# Side-chain swaps in a minibinder against bacterial glycine cleavage system protein H

The surface covered on bacterial glycine cleavage system protein H was a stretch of β-structure, with a hydrophobic helix to one side and charged loops around the rim. The 79-residue minibinder paired a short strand with an exposed strand edge of the target and laid its second helix across the adjoining face.

Target sequence: MVIIQDCDFPEHLHYDVENQIWYEPLADGTVRTGFTRWAANLMGDVLVFTPKRIGRDFERDKSFAVVEGGKWVGSARAAFEGAVIAHNERLEKKPELLNQDAYGEGWMLIVRPAHADWQAGLVTGPAIAPTFQAWFDTGSYKDRTA

Starting binder: RRYRRVFFVSEDDDPDADPFARLVARIKAAPGLTAEDRFELYRLLFQDGPEALASPRLRRRFGGDARAFLEFWRELRRQ

Modelled complex:
């Protein structure tokens, strides 16, 4: 278990650090996705979850879901191109699961990557701690308008 | 100075210093937008910044009339 900034980052997940999206490979070749617990804590209580429709393609670096709170909106941007296979339907009525159980019941989408090398550039295993620590040390996530 | 790409935007940020916060507040307050409309507007703002109003993709969704699209966005911002 990796703990940074008082938040856990499970070691088996693959992370897009800049966008704070975790990716979990599944046995059937699809990938489960969600926001990190740290990102969910930073954004606040989620009131609305709006995913891209099932069956639609998404491109790398484009939004495949949007989350909204009372006074904020967040974008889940994809680390790779692919297609939406499924949504977590529980988030329609209980979007707060994103905050309460970010790595479990708070998952957002299941997707199919377009290419076998979708993991390239994602951070997993022993690289998690140093990569996240370096990213936090830059403070760049605090600078929204610079 | 250029803005950085971020994964979320809060209305509590200074709207005069942060054009994203002003646009988000207007989109949330705008009557008659579906969830799909809001998703597309937020997606474009996160990808293209405040210049999303000139986006060819948004023009295709709203019928391609650049002037009508700009009047729609101006109305949205005034509300």
């Amino acid at each position: 278990m990796v703990i940074i900034q008082d938040c856990d980052f499970p070691e088996h997940l693959h992370y897009d650090v800049e966008n704070q999206i975790w990716y979990e490979p599944l046995a059937d070749g699809t990938v489960r996705t969600g926001f990190t617990r740290w990102a969910a804590n930073l954004m606040g209580d989620v009131l609305v979850f709006t995913p891209k429709r099932i069956g639609r393609d998404f491109e790398r670096d484009k939004s495949f879901a949007v989350v909204e709170g009372g006074k904020w909106v967040g974008s889940a941007r994809a680390a790779f191109e692919g297609a939406v296979i499924a949504h977590n339907e529980r988030l329609e009525k209980k979007p707060e699961l994103l905050n309460q159980d970010a790595y479990g019941e708070g998952w957002m989408l299941i997707v199919r990557p377009a290419h076998a090398d979708w993991q390239a550039g994602l951070v997993t295993g022993p690289a998690i701690a140093p990569t996240f620590q370096a990213w936090f040390d830059t403070g760049s996530y605090k600078d929204r308008t610079a | 100075r250029r803005y950085r790409r971020v994964f979320f935007v809060s209305e509590d940020d200074d709207p005069d210093a942060d054009p994203f916060a002003r646009l988000v507040a207007r989109i949330k307050a705008a009557p008659g937008l579906t969830a799909e409309d809001r998703f597309e507007l937020y997606r474009l703002l996160f990808q293209d910044g405040p210049e999303a109003l000139a986006s060819p993709r948004l023009r295709r969704r709203f019928g391609g009339d650049a002037r009508a699209f700009l009047e729609f966005w101006r109305e949205l911002r005034r509300q």

Every structure and binding outcome here was predicted by computation, and none was measured. Each variant was built on the best design so far, and its swaps were kept only if it ranked higher.

## E11→A

Binder E11, in the loop after the strand, rested against target K71 and shared a backbone hydrogen bond with it. With alanine, predicted affinity increased, and the swap was carried forward. A11 preserved both contacts, while binder D12 and K28 gained packing against target K71 and G70, respectively. The main chain apparently did the work here, leaving the carboxylate dispensable.

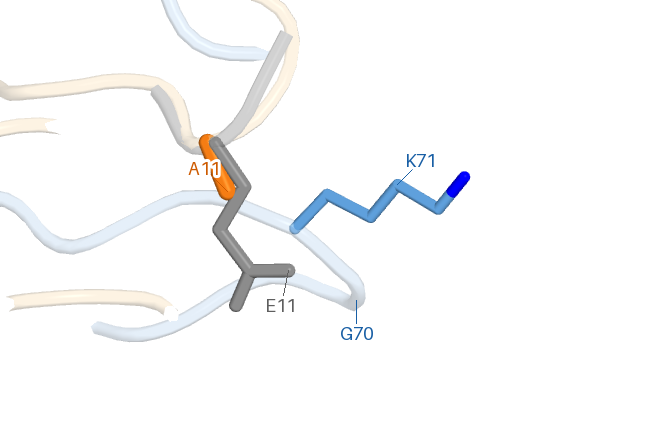
E11→A, with the old side chain in gray, the new one in orange, and target G70 and K71 in blue. The close-ups each come from a single predicted structure, whose polar contacts are dashed; some don't hold up in repeat predictions, and the text doesn't count them.

## F46→Q

On the binder's second helix, F46 lay across target V73, G74 and S75, and its backbone hydrogen-bonded to target R77. Glutamine ranked far lower. The binder could no longer be placed reliably, suggesting that a flexible, polar amide was a poor substitute for a ring over this glycine-centred patch.

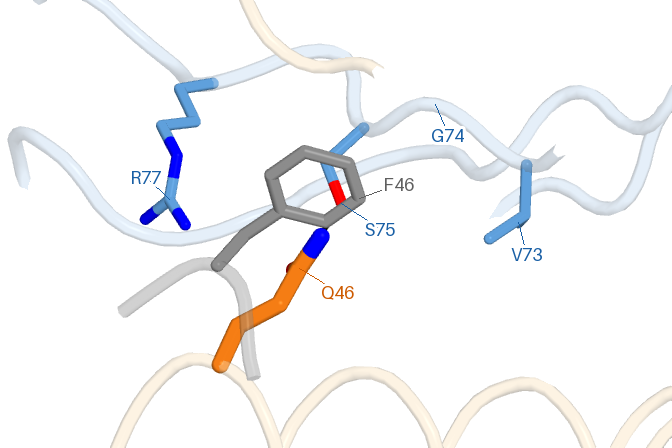
F46→Q beside target V73, G74, S75 and R77.

## F46→Y

Tyrosine added just a hydroxyl to the binder ring covering target V73, G74 and S75. Computed binding went down sharply, again without a dependable model of the complex. Aromatic character alone was evidently insufficient, and the hydroxyl may have lacked room or a hydrogen-bonding partner.

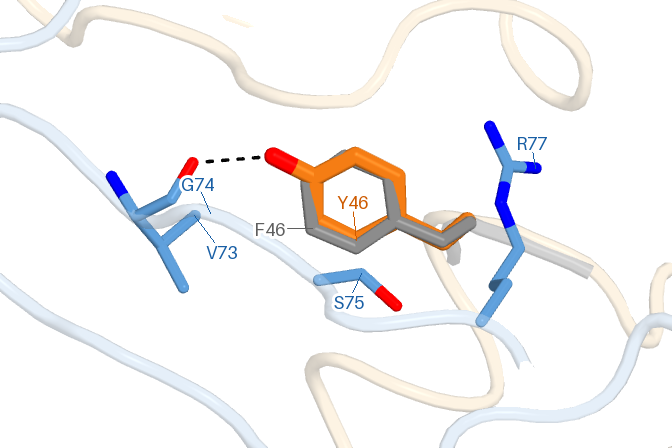
F46→Y with target V73, G74, S75 and R77.

## Y42→H

One helical turn earlier, binder Y42 contacted target V66, E68 and V73 and hydrogen-bonded to E68. The histidine variant underperformed badly in silico. Its docking was uncertain, but a smaller, more polar ring would plausibly struggle to cover both valines while reaching the glutamate.

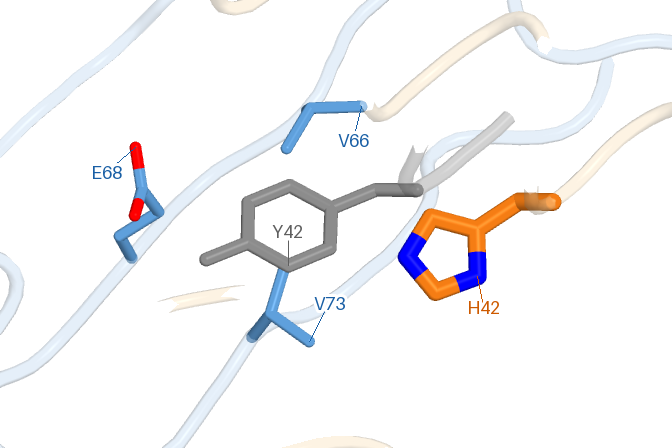
Y42→H laid onto the earlier design's pose, with target V66, E68 and V73.

## R2→F

Near the binder's N-terminus, R2 only grazed target R144, T145 and A146. Predicted affinity decreased with phenylalanine. The ring found no lasting partner, binder Q47 lost its hydrogen bond to the target D61 backbone, and binder R43 came near the like-charged target K52. Those distant shifts may have contributed, though their link to the swap was unclear.

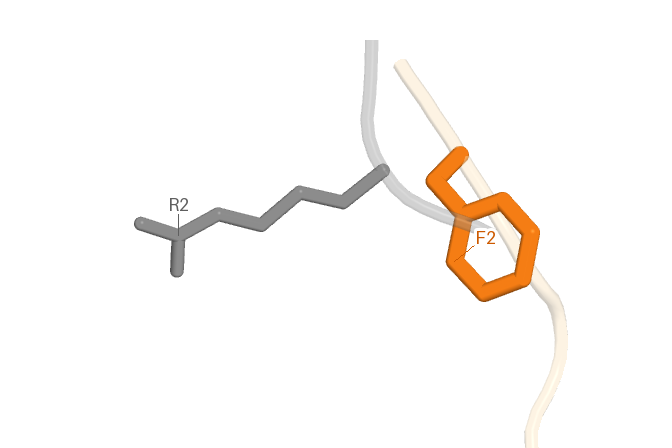
R2→F with the old binder laid onto the new pose and no target residue near enough to draw.

## F8→A

F8 projected from the binder's strand onto L42 and M43 of the target helix. Cutting it back to alanine sent computed binding steeply down. No convincing bound arrangement emerged, probably because a methyl group could not reach the hydrophobic pair that helped seat the strand.

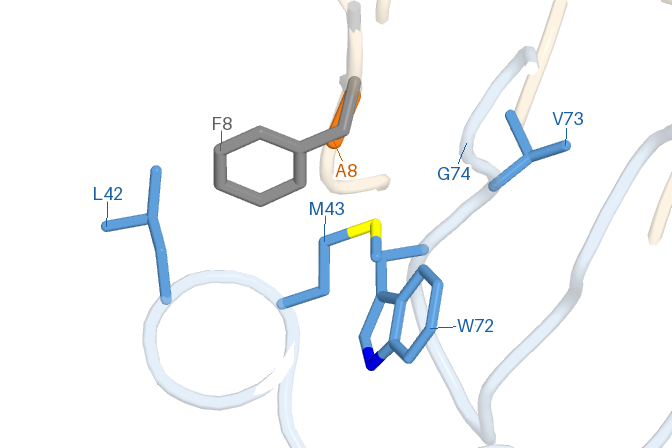
F8→A among target L42, M43, W72, V73 and G74.

## R5→K and V24→I

Binder R5, in the opening loop, brushed target E18, N19 and R77, while V24 on the binder's first helix touched target V73. Together, the swaps ranked lower. K5 formed a salt bridge with target D61 and leaned on R77, and I24 still met V73, but binder K28 lost its packing against target G70. The new ion pair was evidently not enough, and neither swap could be blamed individually.

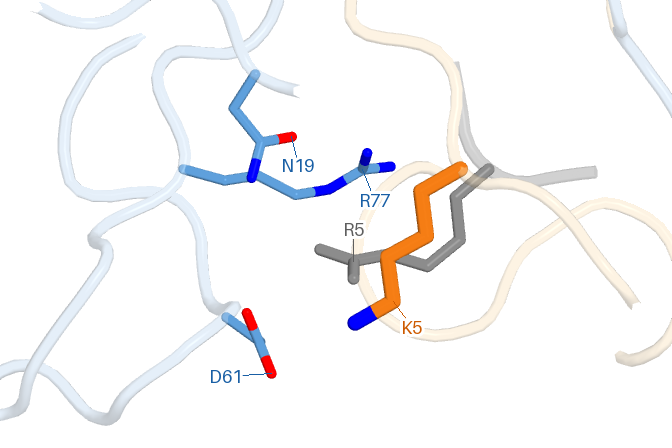
R5→K near target N19, D61 and R77.

## A11→D

This swap put an acid back at binder position 11, where alanine had packing and a backbone hydrogen bond with target K71. It underperformed in silico, so alanine stayed. D11 retained those contacts, but neighbouring D12 lost its salt bridge and packing with K71, and binder F7 lost target W38. Since both acids ranked below alanine, this loop seemed to prefer a small neutral residue despite the nearby lysine.

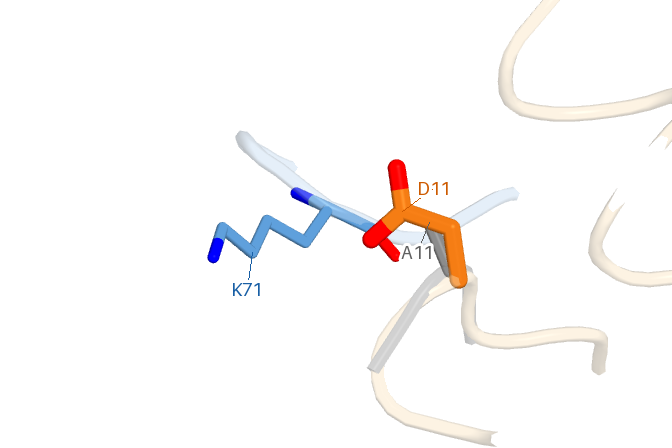
A11→D next to target K71.

## F7→L

Just before the binder's strand, F7 nestled among target Q20, W38, A39, L42 and M43, pairing its backbone with S75. Computed binding went down with leucine. L7 kept the backbone bond, but its side chain touched only target N19 and Q20. Binder F8 picked up target A39 and G74, which apparently did not make up for the missing ring's reach into the hydrophobic helix.

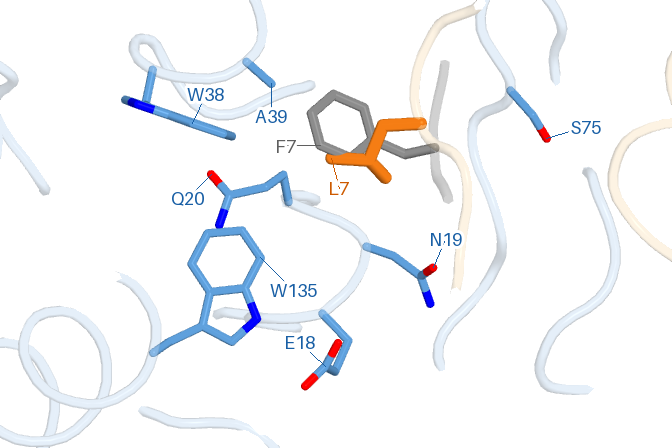
F7→L with target residues including N19, Q20, W38, A39 and S75.

## Q47→D

Late in the binder's second helix, Q47 lay against target K62 and hydrogen-bonded to the backbone of D61. Aspartate outperformed it in silico and became part of the best design so far. D47 packed against target K62 and S63 and formed hydrogen bonds with both the backbone and side chain of S63. A short carboxylate accepts such bonds well, which probably outweighed the approach of binder R43 to target K52.

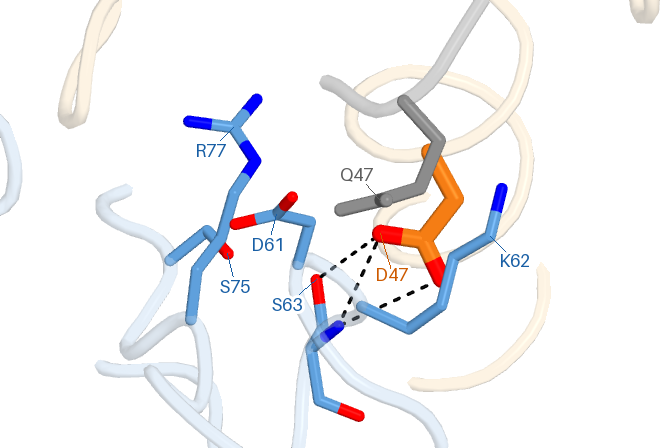
Q47→D alongside target D61, K62, S63, S75 and R77.

## Y3→R and F46→L

In that design, binder loop residue Y3 touched target R144 and T145, and binder F46 covered target V73, G74, S75 and R77. Predicted affinity decreased for the pair. R3 made a salt bridge with target D143, and L46 met target V66, V73 and S75, keeping its backbone bond but not the packing on G74 or R77. Binder E36 and F39 also gained contacts. Losing the flat ring was a plausible cost, although the leucine was never tested alone.

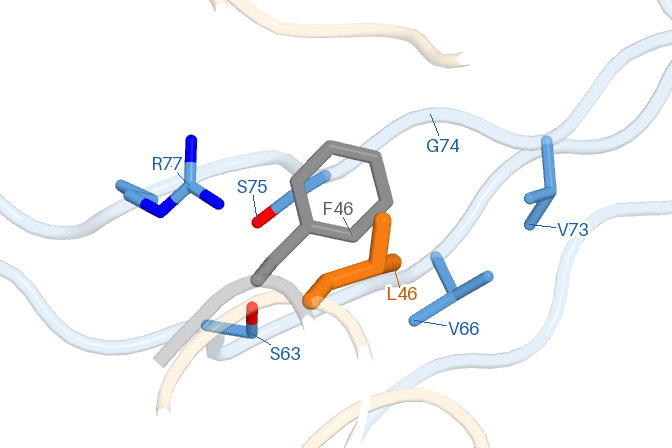
F46→L against target S63, V66, V73, G74, S75 and R77.

## L44→A and R77→E

Neither L44, on the binder's second helix, nor the binder's own R77, on its last helix, had a persistent contact with the target. The variant ranked far higher, and both swaps were kept.

The new residues also stayed off the target. Binder A11 gained packing against target K71, while binder S10 and D12 lost their contacts with that lysine, none of which explained so large a gain. Alanine favors helices, and a glutamate could ease repulsion in an arginine-rich binder, so an effect on the fold was conceivable. The two contributions could not be separated.

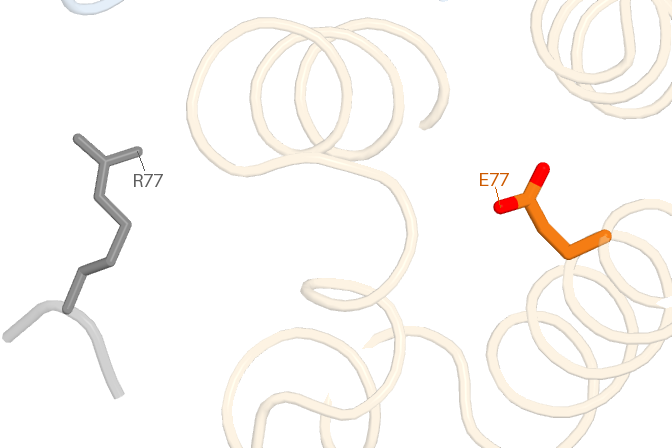
Binder R77→E, with the old binder laid onto the new pose and no target residue within drawing range.

## D47→Y

Binder D47 sat against target K62 and S63, hydrogen-bonded to the serine's backbone and hydroxyl. With tyrosine, predicted affinity decreased greatly. Y47 merely rested on S63, and other contacts went too: binder V6 and F46 lost a hydrogen bond and packing, respectively, with target R77, and binder F39 left target P51. The bulky ring probably could not reproduce the compact polar fit, and contacts gained elsewhere did not compensate.

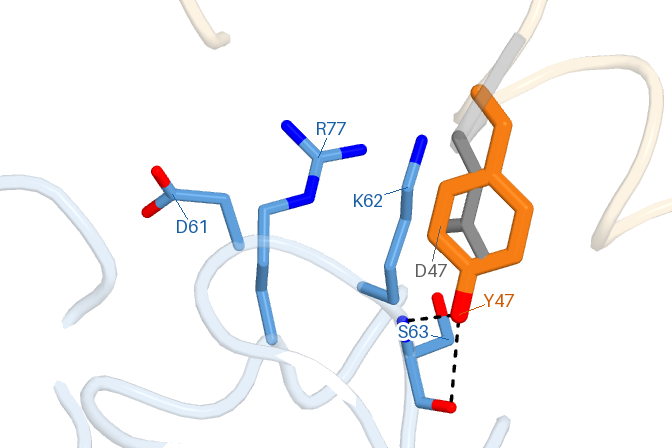
D47→Y beside target D61, K62, S63 and R77.

## F20→W and D47→Q

This variant enlarged F20, on the binder's first helix and without a regular target partner, and returned D47, the partner of target S63, to glutamine. It underperformed by a wide margin in silico. W20 skimmed target A146, and Q47 touched K62 without bonding to S63. Binder F39 and F46 again lost packing against target P51 and R77. This fitted the earlier preference for aspartate, though tryptophan may have shared the blame.

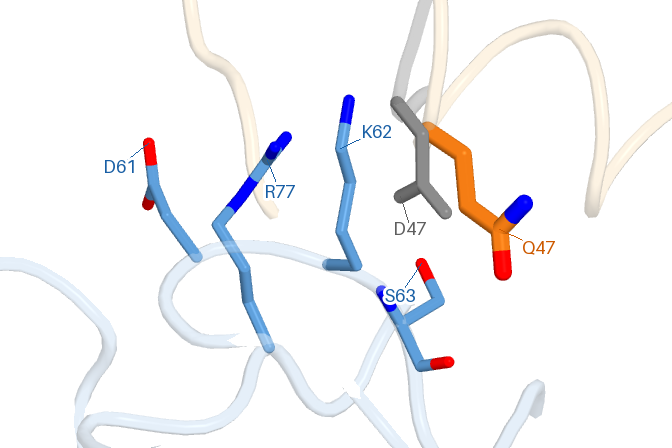
D47→Q with target D61, K62, S63 and R77.

## Y3→R

In the best design so far, Y3 in the binder's opening loop no longer held on to the target. Swapping it alone for arginine left computed binding essentially unchanged, and tyrosine was retained. R3 made only glancing contact with target R77. That indifference pointed to F46→L as the likelier cost in the earlier pair, albeit on a different background.

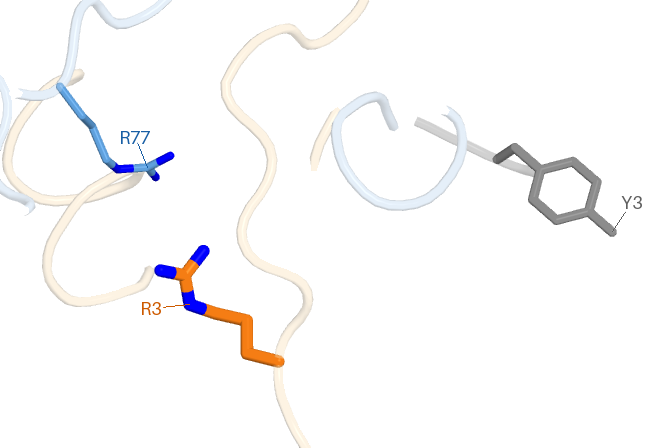
Y3→R near target R77, with the old binder laid onto the new pose.

## F46→I

Isoleucine offered a branched hydrophobe in place of the binder ring spanning target V73, G74, S75 and R77. It ranked lower. I46 kept the backbone bond to R77 but packed only against S75, while binder D47 gained a salt bridge with target R77 and binder F7 reached target L42. Glycine leaves a flat patch of exposed backbone, and the series suggested that a planar, wholly nonpolar side chain covered it best.

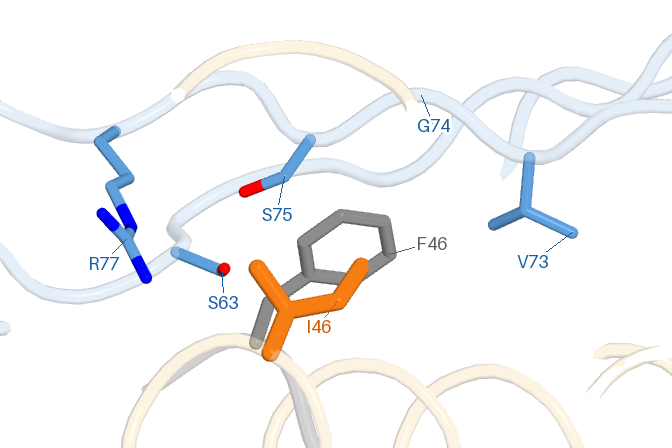
F46→I over target S63, V73, G74, S75 and R77.

## R5→Q

By this point, binder loop residue R5 had only a faint contact with target R144. Glutamine ranked about level with it and was not adopted. Q5 settled on no target residue, so the positive charge here seemed to contribute little.

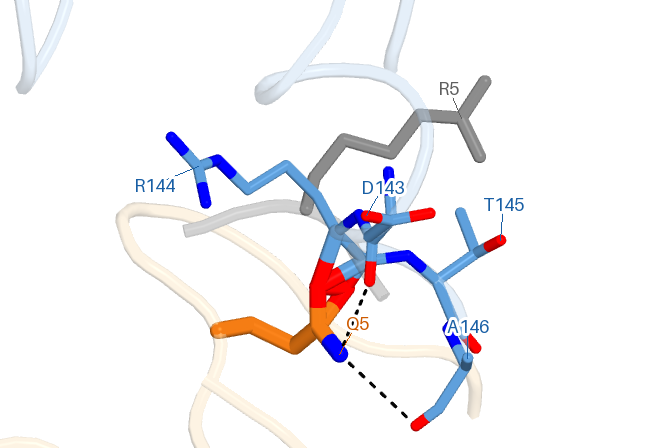
R5→Q with target D143, R144, T145 and A146, the old binder laid onto the new pose.

## Y3→R and K28→F

Binder Y3 had no stable partner, whereas K28, on the first helix, formed a salt bridge with target E68, hydrogen-bonded to the G69 backbone and touched G70. Computed binding went down heavily. F28 lay against target G70, K71 and V73 without either polar interaction, and R3 sat near the like-charged target K62. Because Y3→R alone had been neutral on the same design, losing the lysine's ammonium group was the probable cause.

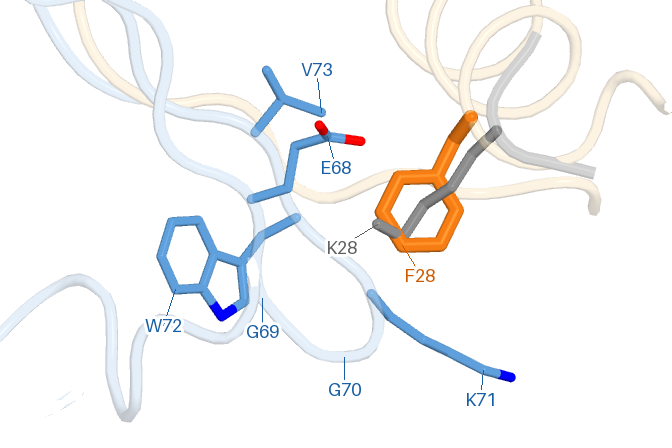
K28→F among target E68, G69, G70, K71, W72 and V73.

## V6→K and F8→L

Binder V6, in the opening loop, touched target R144 and hydrogen-bonded through its backbone to target R77, while binder F8 contacted target L42, M43 and W72. Predicted affinity hardly moved, and neither swap was kept. L8 held the same hydrophobic partners and added backbone bonds to target R144 and A146. K6 preserved the valine's contacts and also engaged target T145. Leucine seemed to supply the bulk that alanine had lacked, although the two swaps may have offset each other.

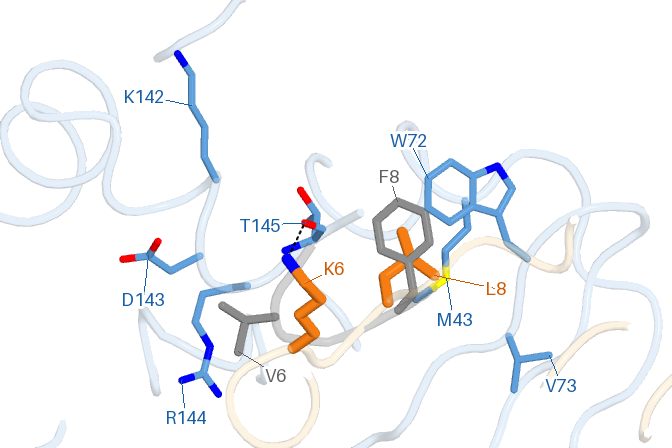
F8→L and V6→K with target residues including M43, W72, V73, R144 and T145.

## The design with E11→A, L44→A, Q47→D and R77→E

The best design overall came from adding L44→A and R77→E to E11→A and Q47→D. It ranked far higher than the starting binder, and its interface was predicted with confidence.

Final binder: RRYRRVFFVSADDDPDADPFARLVARIKAAPGLTAEDRFELYRALFDDGPEALASPRLRRRFGGDARAFLEFWRELERQ

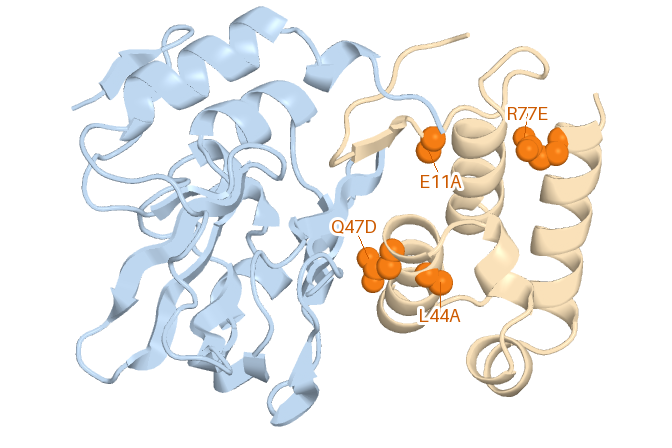
The final complex, with the target in pale blue, the binder in pale orange and the side chains that differ from the start as orange spheres.

## What this target wanted from a binder

The predictions favored backbone pairing of binder residues 7, 9 and 11 with target S75, V73 and K71, flanked by hydrophobic side chains. On one side, binder position 7 preferred phenylalanine against the target helix, and position 8 needed nonpolar bulk, with leucine tolerated alongside V6→K. On the other, binder Y42 covered target V66 and V73, and binder F46 lay over target G74, where no tested replacement matched it.

At the rim, the models favored specific polar partners: lysine at binder position 28 for target E68 and G69, and aspartate at 47 for target S63. Alanine suited binder position 11, and binder A44 and E77 helped as a pair without touching the target. Binder positions 3 and 5 each tolerated a single polar swap.

The predictions argued against polar or branched replacements at binder position 46, histidine at 42, leucine at 7, alanine at 8, acids at 11 and phenylalanine at 2. They also disfavored trading the polar interactions at 28 or 47 for aromatic bulk. Several lower-ranked variants gained salt bridges, so an extra ion pair was a poor guide to predicted affinity when the existing fit had been disturbed.